# Mutating a nanobody against an NTF2 family protein from *Alteromonas*

The target is a nuclear transport factor 2 family protein from *Alteromonas*.

Target sequence: MHPVDEFCKYFEQFHKSPSENLRKFYTKDVEFIDPMNHLRGLAEINAYFTKFNEKVAACTFDIFSVDKCLNKEHDSYYISWTINLSLRSDPTKLIQSDGVTHLKVNKTGIFYHRDYFDVGQLVYENIPLLKWIIKAIKTRLRDT

Starting nanobody, numbered sequentially along the chain: EVQLVESGGGLVQAGGSLRLSCVASGITLKNSYMAWYRQPPGNERDWVATIYPGETFYADSVKGRFTVSRDNAKNTLYLQMNSLEPEDTATYYCWDMIRKIWGQGTLVTVSS

Folding the sequences together gives this model.
């Protein structure tokens, strides 16, 4: 199965996806970037995903497009999605946000993953997440 | 067009059991985000149970007595209600959390 197909399968039911399946689509030294994090390698990504999943009741992604861009150096993909997120602290509330993931793929797998989503939309609409997101923003501002 | 139709309500004695059904059309319930709410006479709708992909949650007042489930082949959401009490008397609604669609409700009356 193509690494991008494995990637999409993994994230469609993110909260149920086992950590050993990361190797099916990521390279060993994959770079992972989102608005709050810059991670390198499977160990860091797994630690981040594990900590995130401790807080969630459910996390799935509705993927509505996968766009391949041809490139001289590597294949590039843009994946458009809506996250569906529910926290264990309030199982009556479903949080949704749109986003885009940029993937770069080589012969061994996905070596670059960057998420683009609106952090303000998540923070503004979801007070229980506020402390976590604010802490991540403050940490990034101090470390630059 | 998306529709949710509840059924299975009725009159039951305290301590009894009842299973409610919510049949969905126009959507697939597999991997859906669904909930049961109830509205006691003269009151606001109260949350009862939530079912996510691979997870279920219950209000404290029904925990251990009620079970939410789905049958993907029949595209039907269920609420199994055991050890019913008079305070469980309400109109029960299923709710699609993403599309924000209510069913029409099914009345449950629990007598002493």
């Amino acid at each position: 199965m193509h690494p991008v197909d494995e990637f999409c399968k993994y994230f469609e039911q993110f909260h149920k996806s086992p950590s050993e399946n990361l190797r099916k689509f990521y390279t060993k030294d994959v770079e992972f970037i989102d608005p709050m994090n810059h991670l390198r390698g499977l160990a860091e990504i797994n630690a981040y995903f594990t900590k995130f999943n401790e807080k969630v009741a459910a996390c799935t992604f509705d993927i509505f497009s996968v766009d391949k861009c041809l490139n001289k150096e590597h294949d590039s993909y843009y994946i458009s999605w809506t996250i569906n997120l529910s926290l264990r602290s309030d199982p009556t509330k479903l949080i949704q946000s749109d986003g885009v993931t940029h993937l770069k793929v080589n012969k061994t797998g996905i070596f670059y993953h960057r998420d683009y989503f609106d952090v303000g939309q998540l923070v503004y609409e979801n007070i229980p997440l506020l402390k976590w997101i604010i802490k991540a923003i403050k940490t990034r501002l101090r470390d630059t | 067009e998306v529709q949710l139709v509840e059924s299975g309500g009725g009159l039951v004695q305290a301590g009894g059991s009842l299973r409610l059904s919510c049949v969905a059309s126009g959507i697939t319930l597999k991997n859906s985000y669904m909930a049961w709410y109830r509205q006691p006479p003269g009151n606001e709708r109260d949350w009862v149970a939530t079912i996510y992909p691979g997870e279920t949650f219950y209000a404290d007042s029904v925990k251990g007595r009620f079970t939410v489930s789905r049958d993907n082949a029949k595209n039907t959401l269920y609420l199994q209600m055991n050890s019913l009490e008079p305070e469980d008397t309400a109109t029960y609604y299923c709710w699609d959390m993403i599309r924000k669609i209510w069913g029409q409700g099914t009345l449950v009356t629990v007598s002493s």

All structures and effects described here are computed by a prediction model, not measured, and real binding may differ.

## The CDR2 loop and position 33

The first mutant carries E55→F in CDR2, and it is predicted to weaken binding. In the starting design, the template here, E55 forms a salt bridge with the target's R88. F55 cannot, and instead rests against the target's H15 and A57. Elsewhere, the binder's M97 loses its contact with T92. A likely reason is that an uncharged ring gives R88's positive charge nothing to pair with. The template stays as it was.

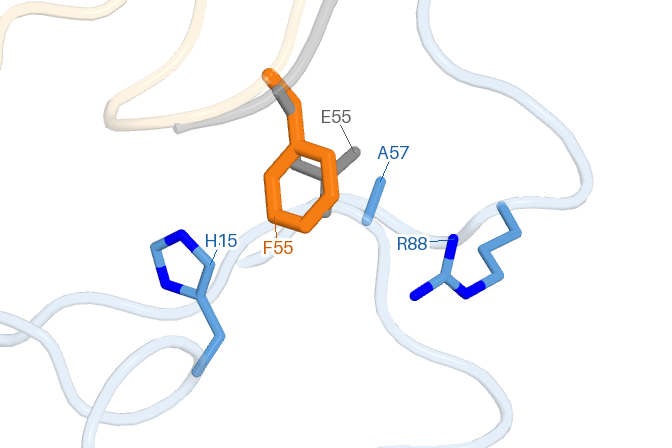
Close-up of E55→F with the target's H15, A57 and R88; the old side chain is gray, the new one orange and the target's residues blue. Throughout, dashed lines are the polar contacts of just the one model drawn; some don't hold up in repeat predictions, and the text doesn't count them.

The next mutant combines four mutations: Y33→R in CDR1, and Y52→F, P53→Y and G54→A in CDR2. Together they are predicted to be highly damaging. In the template, Y33 packs on A58, N84 and L94 and hydrogen-bonds to T60 and to the backbone of N84. Y52 covers A57, A58 and S86, with hydrogen bonds to S86 and the backbone of P91. P53 touches T60 and bonds through its own backbone to H15, while G54 only grazes K16. In the mutant, the model cannot settle on a placement for any of the four new residues. A charged arginine replacing an aromatic ring may contribute, but the mutations came together, so none can be singled out. The template is kept.

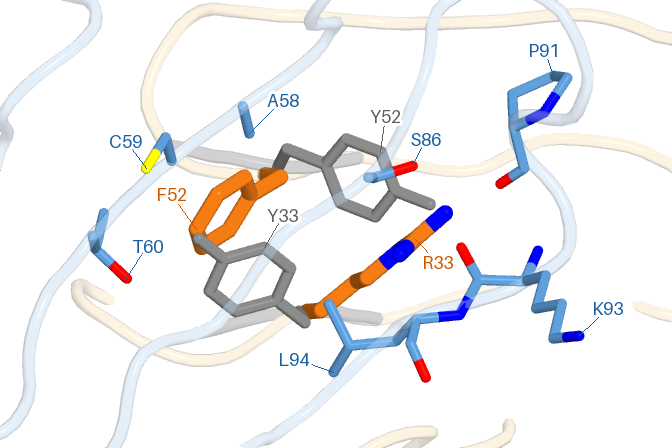
Close-up of Y52→F and Y33→R, with the mutant laid onto the earlier design's pose, near the target's A58, C59, T60, S86, P91, K93 and L94.

Y33→L, tried alone, is expected to make a weaker binder. L33 still packs on the target's A58 and L94, but the contact with N84 and both hydrogen bonds are gone. The change also reaches its neighbors: N31 loses a hydrogen bond to Q13, P53 loses its backbone bond to H15 and picks up a contact with K16, and M97 lets go of T92. Leucine is hydrophobic but has no flat aromatic face, which may be why it fills this spot less well. The template does not change.

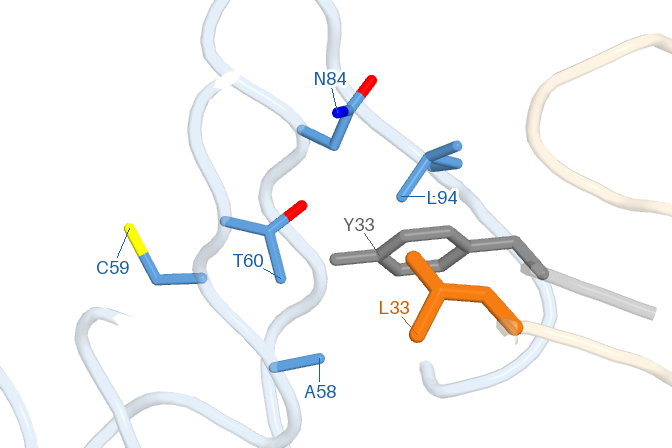
Close-up of Y33→L with the target's A58, C59, T60, N84 and L94.

Y52→F, also tried alone, is predicted to strengthen binding, and it becomes part of the template. The mutation removes only a hydroxyl group, and with it the hydrogen bonds to S86 and to the backbone of P91. The ring keeps its packing on A57, A58 and S86 and now packs on P91 too. Y33 also gains a hydrogen bond to the backbone of T60. The likely lesson is that the ring matters more here than the polar group, since a hydrophobic side chain suits a surface rich in alanine and proline.

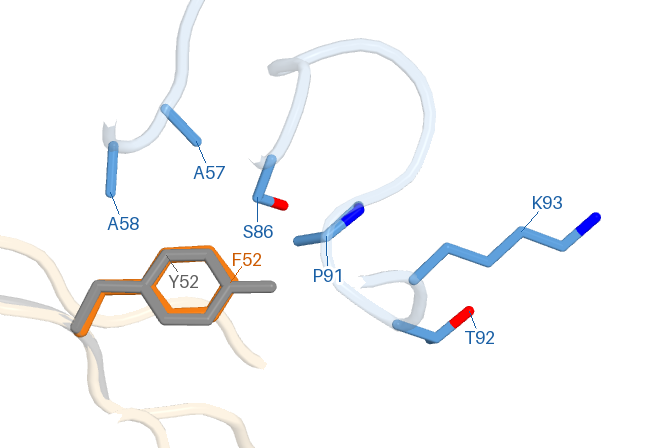
Close-up of Y52→F with the target's A57, A58, S86, P91, T92 and K93.

## Positions 53 and 31

P53→A trims a CDR2 residue, and the mutant is predicted to bind less well. P53 in the template makes a hydrogen bond from its backbone to the target's H15. A53 makes one to K16 instead, and the nearby salt bridge between E55 and R88 disappears. Alanine is more flexible in its backbone than proline, so the loop may be held less firmly. The template keeps its proline.

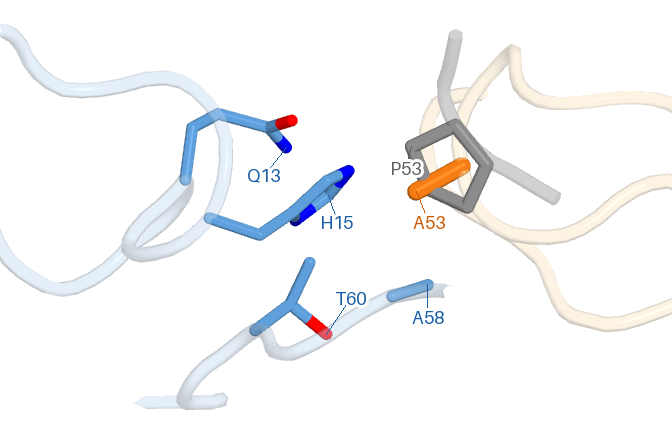
Close-up of P53→A with the target's Q13, H15, A58 and T60.

With N31→D in CDR1, predicted binding is about the same. N31 hydrogen-bonds to the target's Q13, while D31 forms a salt bridge with K16. One polar contact seems to be traded for another, with the added negative charge finding a positive partner. Without a clear gain, the mutation is not carried forward.

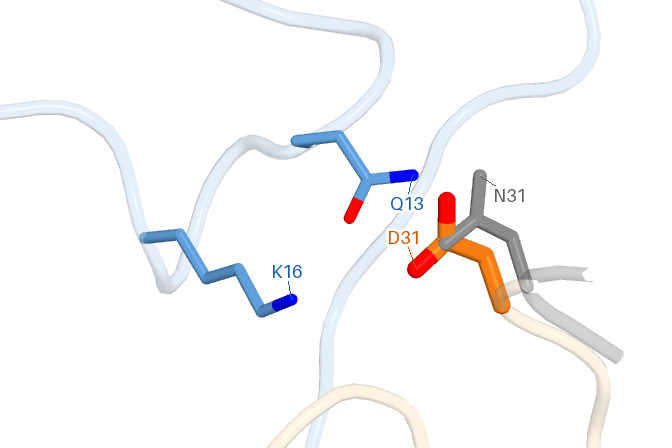
Close-up of N31→D with the target's Q13 and K16.

Position 53 comes up again with P53→L, which is predicted to weaken binding. The backbone hydrogen bond to H15 is lost, although the larger L53 packs on both H15 and T60. The added hydrophobic contact apparently does not make up for losing proline, whose rigid backbone may suit this loop. The template still has P53.

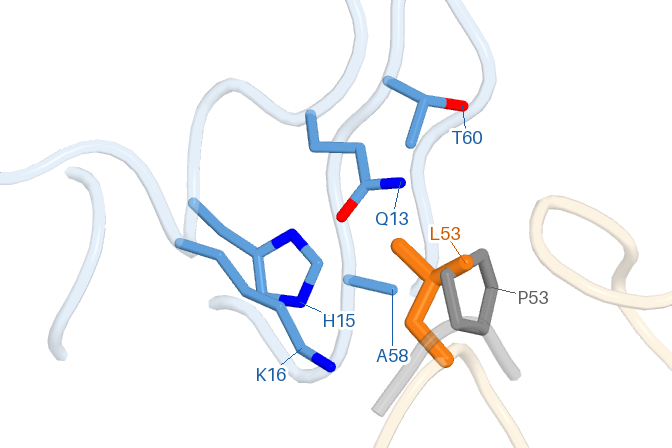
Close-up of P53→L with the target's Q13, H15, K16, A58 and T60.

## Positions 97, 55 and 33

M97→Q, in CDR3, is expected to give a weaker binder. M97 packs on the target's T92, K93 and L94, but Q97 keeps only L94. The hydrogen bond from T50 to the backbone of P91 is lost as well. Glutamine is about as long as methionine but much more polar, so it is probably a poorer match for the hydrophobic L94. M97 stays in the template.

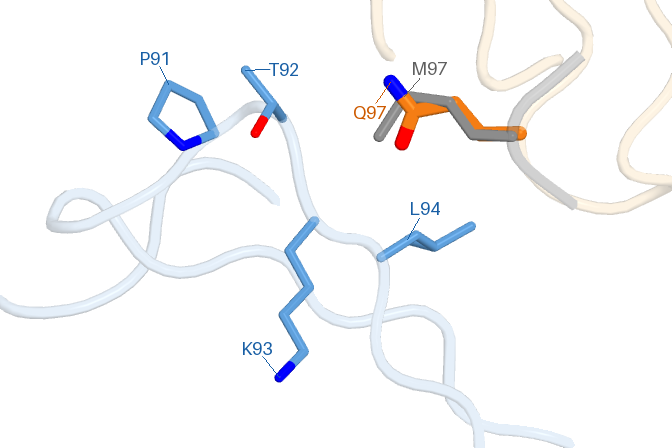
Close-up of M97→Q with the target's P91, T92, K93 and L94.

E55→D shortens an acidic side chain by one carbon and is predicted to be tolerated, with little change either way. The salt bridge with R88 is present before and after. That fits the idea that the negative charge is what counts at this position. The template keeps glutamate.

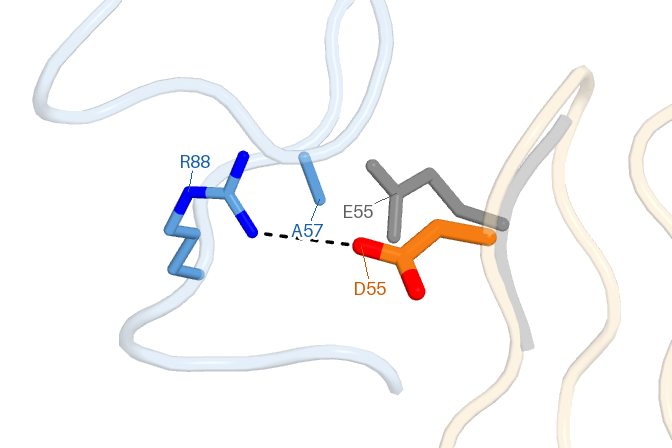
Close-up of E55→D with the target's A57 and R88.

Y33→K is predicted to be severely damaging. In the current template, Y33 packs on A58, T60, N84 and L94 and hydrogen-bonds to T60 and to the backbones of T60 and N84. For K33, the model finds no reliable position. Lysine replaces an aromatic ring with a flexible, charged chain, which is probably a poor fit beside A58 and L94. The template is unchanged.

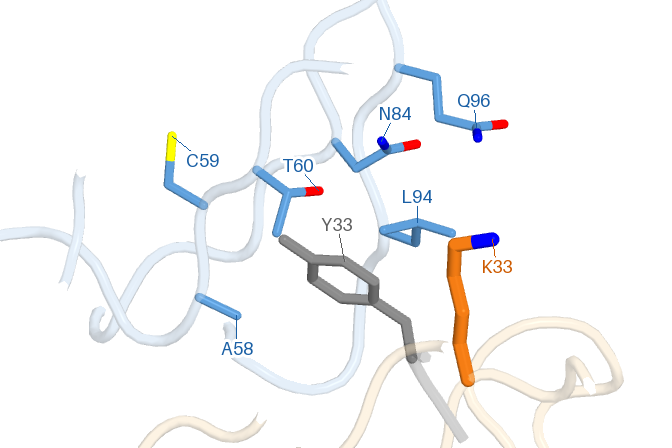
Close-up of Y33→K with the target's A58, C59, T60, N84, L94 and Q96.

The next mutant combines S32→V and Y33→W in CDR1, E55→D in CDR2 and M97→R in CDR3. It is expected to be a far weaker binder. W33 packs well, touching A58, T60, N84, L85 and L94, and it keeps a hydrogen bond to T60. R97 swaps hydrophobic packing for hydrogen bonds to S86 and the backbone of P91. D55 no longer reaches R88, W47 loses P91, and T50 loses its bond to the P91 backbone. Position 32 has no lasting contact with either residue. There are gains too, as N31 bonds to the backbone of E12 and packs on T60, and I98 reaches N84. The lost salt bridge may be part of the cause, but the data cannot divide the blame among four mutations. None is kept.

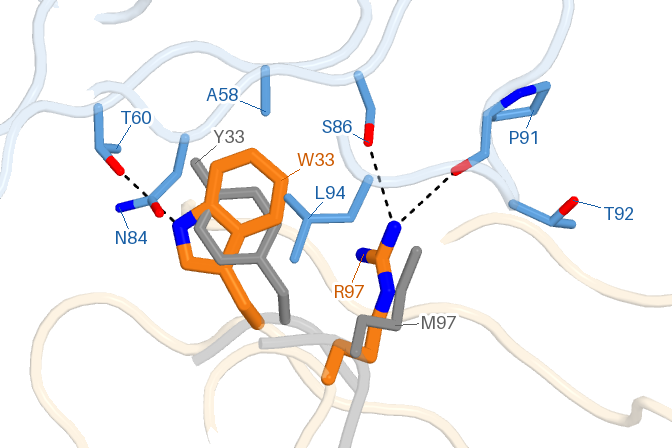
Close-up of Y33→W and M97→R with the target's A58, T60, N84, S86, P91, T92 and L94.

## Position 54 and the CDR1 segment

G54→Y puts a large aromatic side chain on the CDR2 loop, and it is predicted to be advantageous, so the template now carries Y54. Where G54 made only slight contact with K16, Y54 packs on both H15 and K16. F57 also gains R88, I98 gains N84, and K100 forms a hydrogen bond to Q96. There are costs: P53 loses its backbone bond to H15, and M97 loses T92 and K93. On balance, the new ring probably covers target surface that glycine, with no side chain, leaves open.

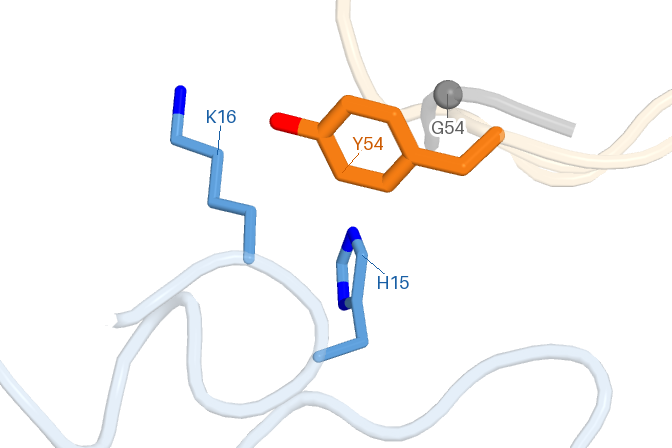
Close-up of G54→Y with the target's H15 and K16.

A mutant with L29→G, S32→T, Y33→F and M34→I, all in CDR1, is predicted to strengthen binding again. All four mutations enter the template. F33 holds the same packing on A58, T60, N84 and L94 but gives up the tyrosine's hydrogen bonds to T60 and to the backbones of C59, T60 and N84. Positions 29, 32 and 34 have no lasting target contact before or after. Meanwhile N31 gains hydrogen bonds to T60 and D62, and Y54 gains one to Q13. These new polar contacts may help offset the lost ones, though which mutation brings the benefit is unknown.

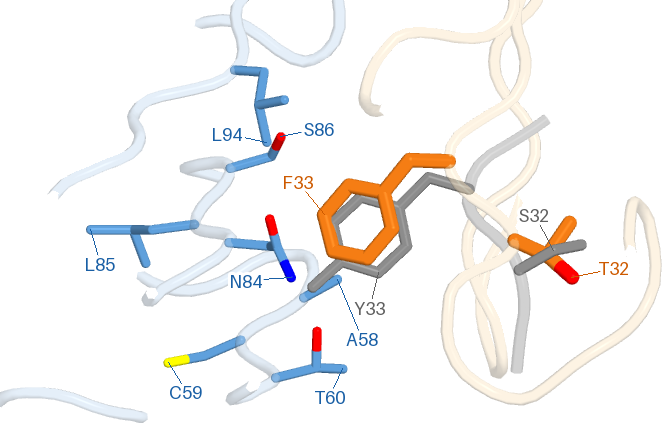
Close-up of Y33→F and S32→T with the target's A58, C59, T60, N84, L85, S86 and L94.

## Position 53 and the hydrophobic side chains

P53→I is predicted to be strongly damaging. P53 by now makes only light contact with A58, and I53 lightly touches Q13, A58 and T60. The larger changes are in the neighbors: N31 loses its hydrogen bond to T60, F33 its packing on T60, and Y54 its bond to Q13. Isoleucine is bulkier and lacks proline's rigid ring, so it may disturb the residues around it. P53 remains in the template.

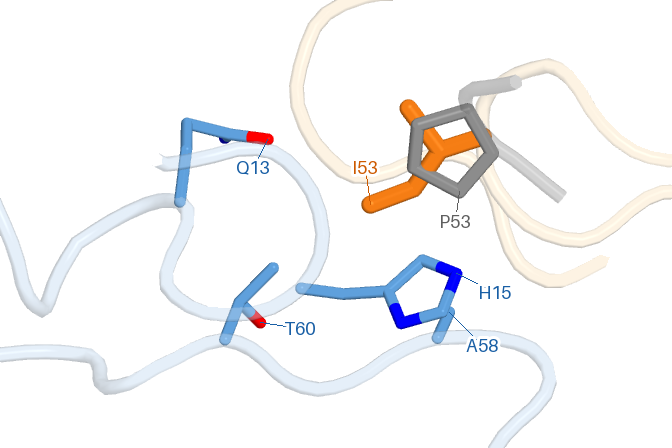
Close-up of P53→I with the target's Q13, H15, A58 and T60.

F33→L, P53→V, F57→L and I98→V together are predicted to weaken binding greatly. In the template, F33 packs on A58, T60, N84 and L94, F57 on A57, R88 and P91, and I98 on N84 and L94, while P53 touches A58 lightly. None of the four replacements is placed with confidence. All are hydrophobic, but two aromatic rings are lost and I98 is trimmed, so reduced contact surface is a plausible cause. The share of each mutation is unknown, and the template stands.

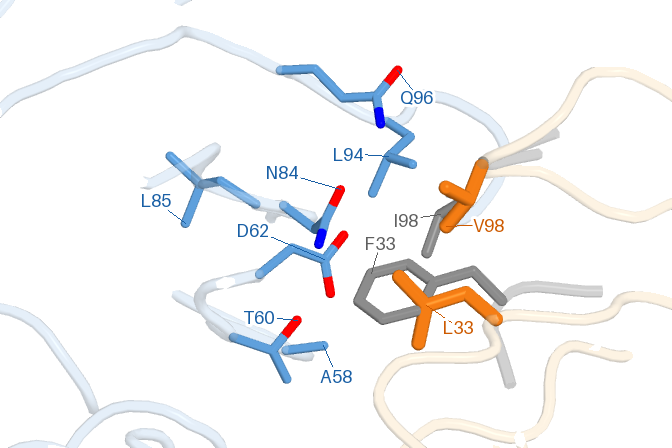
Close-up of F33→L and I98→V with the target's A58, T60, D62, N84, L85, L94 and Q96.

## The selected design

The best design overall is therefore the starting nanobody with L29→G, S32→T, Y33→F, M34→I, Y52→F and G54→Y. It is predicted to bind far more strongly than the start, and its modelled interface is confident.

Selected design: EVQLVESGGGLVQAGGSLRLSCVASGITGKNTFIAWYRQPPGNERDWVATIFPYETFYADSVKGRFTVSRDNAKNTLYLQMNSLEPEDTATYYCWDMIRKIWGQGTLVTVSS

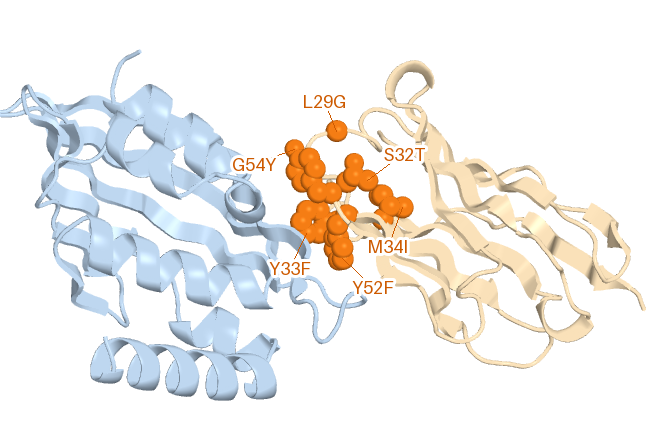
The whole complex, with the target in pale blue, the binder in pale orange and the side chains that differ from the start as orange spheres.

## What this target wants from a binder

The predictions favor aromatic side chains at the center of the interface. Position 52 does best with phenylalanine, which lies against the target's A57, A58, S86 and P91 without needing a hydroxyl. Position 33 also appears to want a ring, against A58, T60, N84 and L94. Leucine is weaker there and lysine far weaker. Phenylalanine works, though it was tested only alongside other mutations, and tryptophan appeared only in a poor combination, so it remains unjudged.

At position 54, a tyrosine that reaches H15 and K16 is favored over glycine. Position 53 is best left as proline: alanine, leucine and isoleucine are all predicted to be worse, even when they add contacts.

Position 55 needs a negative charge facing R88. Glutamate and aspartate look equivalent when swapped alone, while phenylalanine is weaker. Position 31 accepts either asparagine or aspartate, at least as tested in an earlier template, and has polar partners nearby.

In CDR3, methionine at 97 is favored over the more polar glutamine, and arginine there is unproven, having been tried only in a mixture. F57 and I98 add hydrophobic contacts, but their replacements were never tested alone. W47 and T50 also touch the P91 region and were not varied.

The main things to avoid, then, are a lysine at position 33, the loss of the acid at 55 and any replacement of P53. A lost hydrogen bond is not always a loss overall, as Y52→F suggests, provided the ring keeps its packing.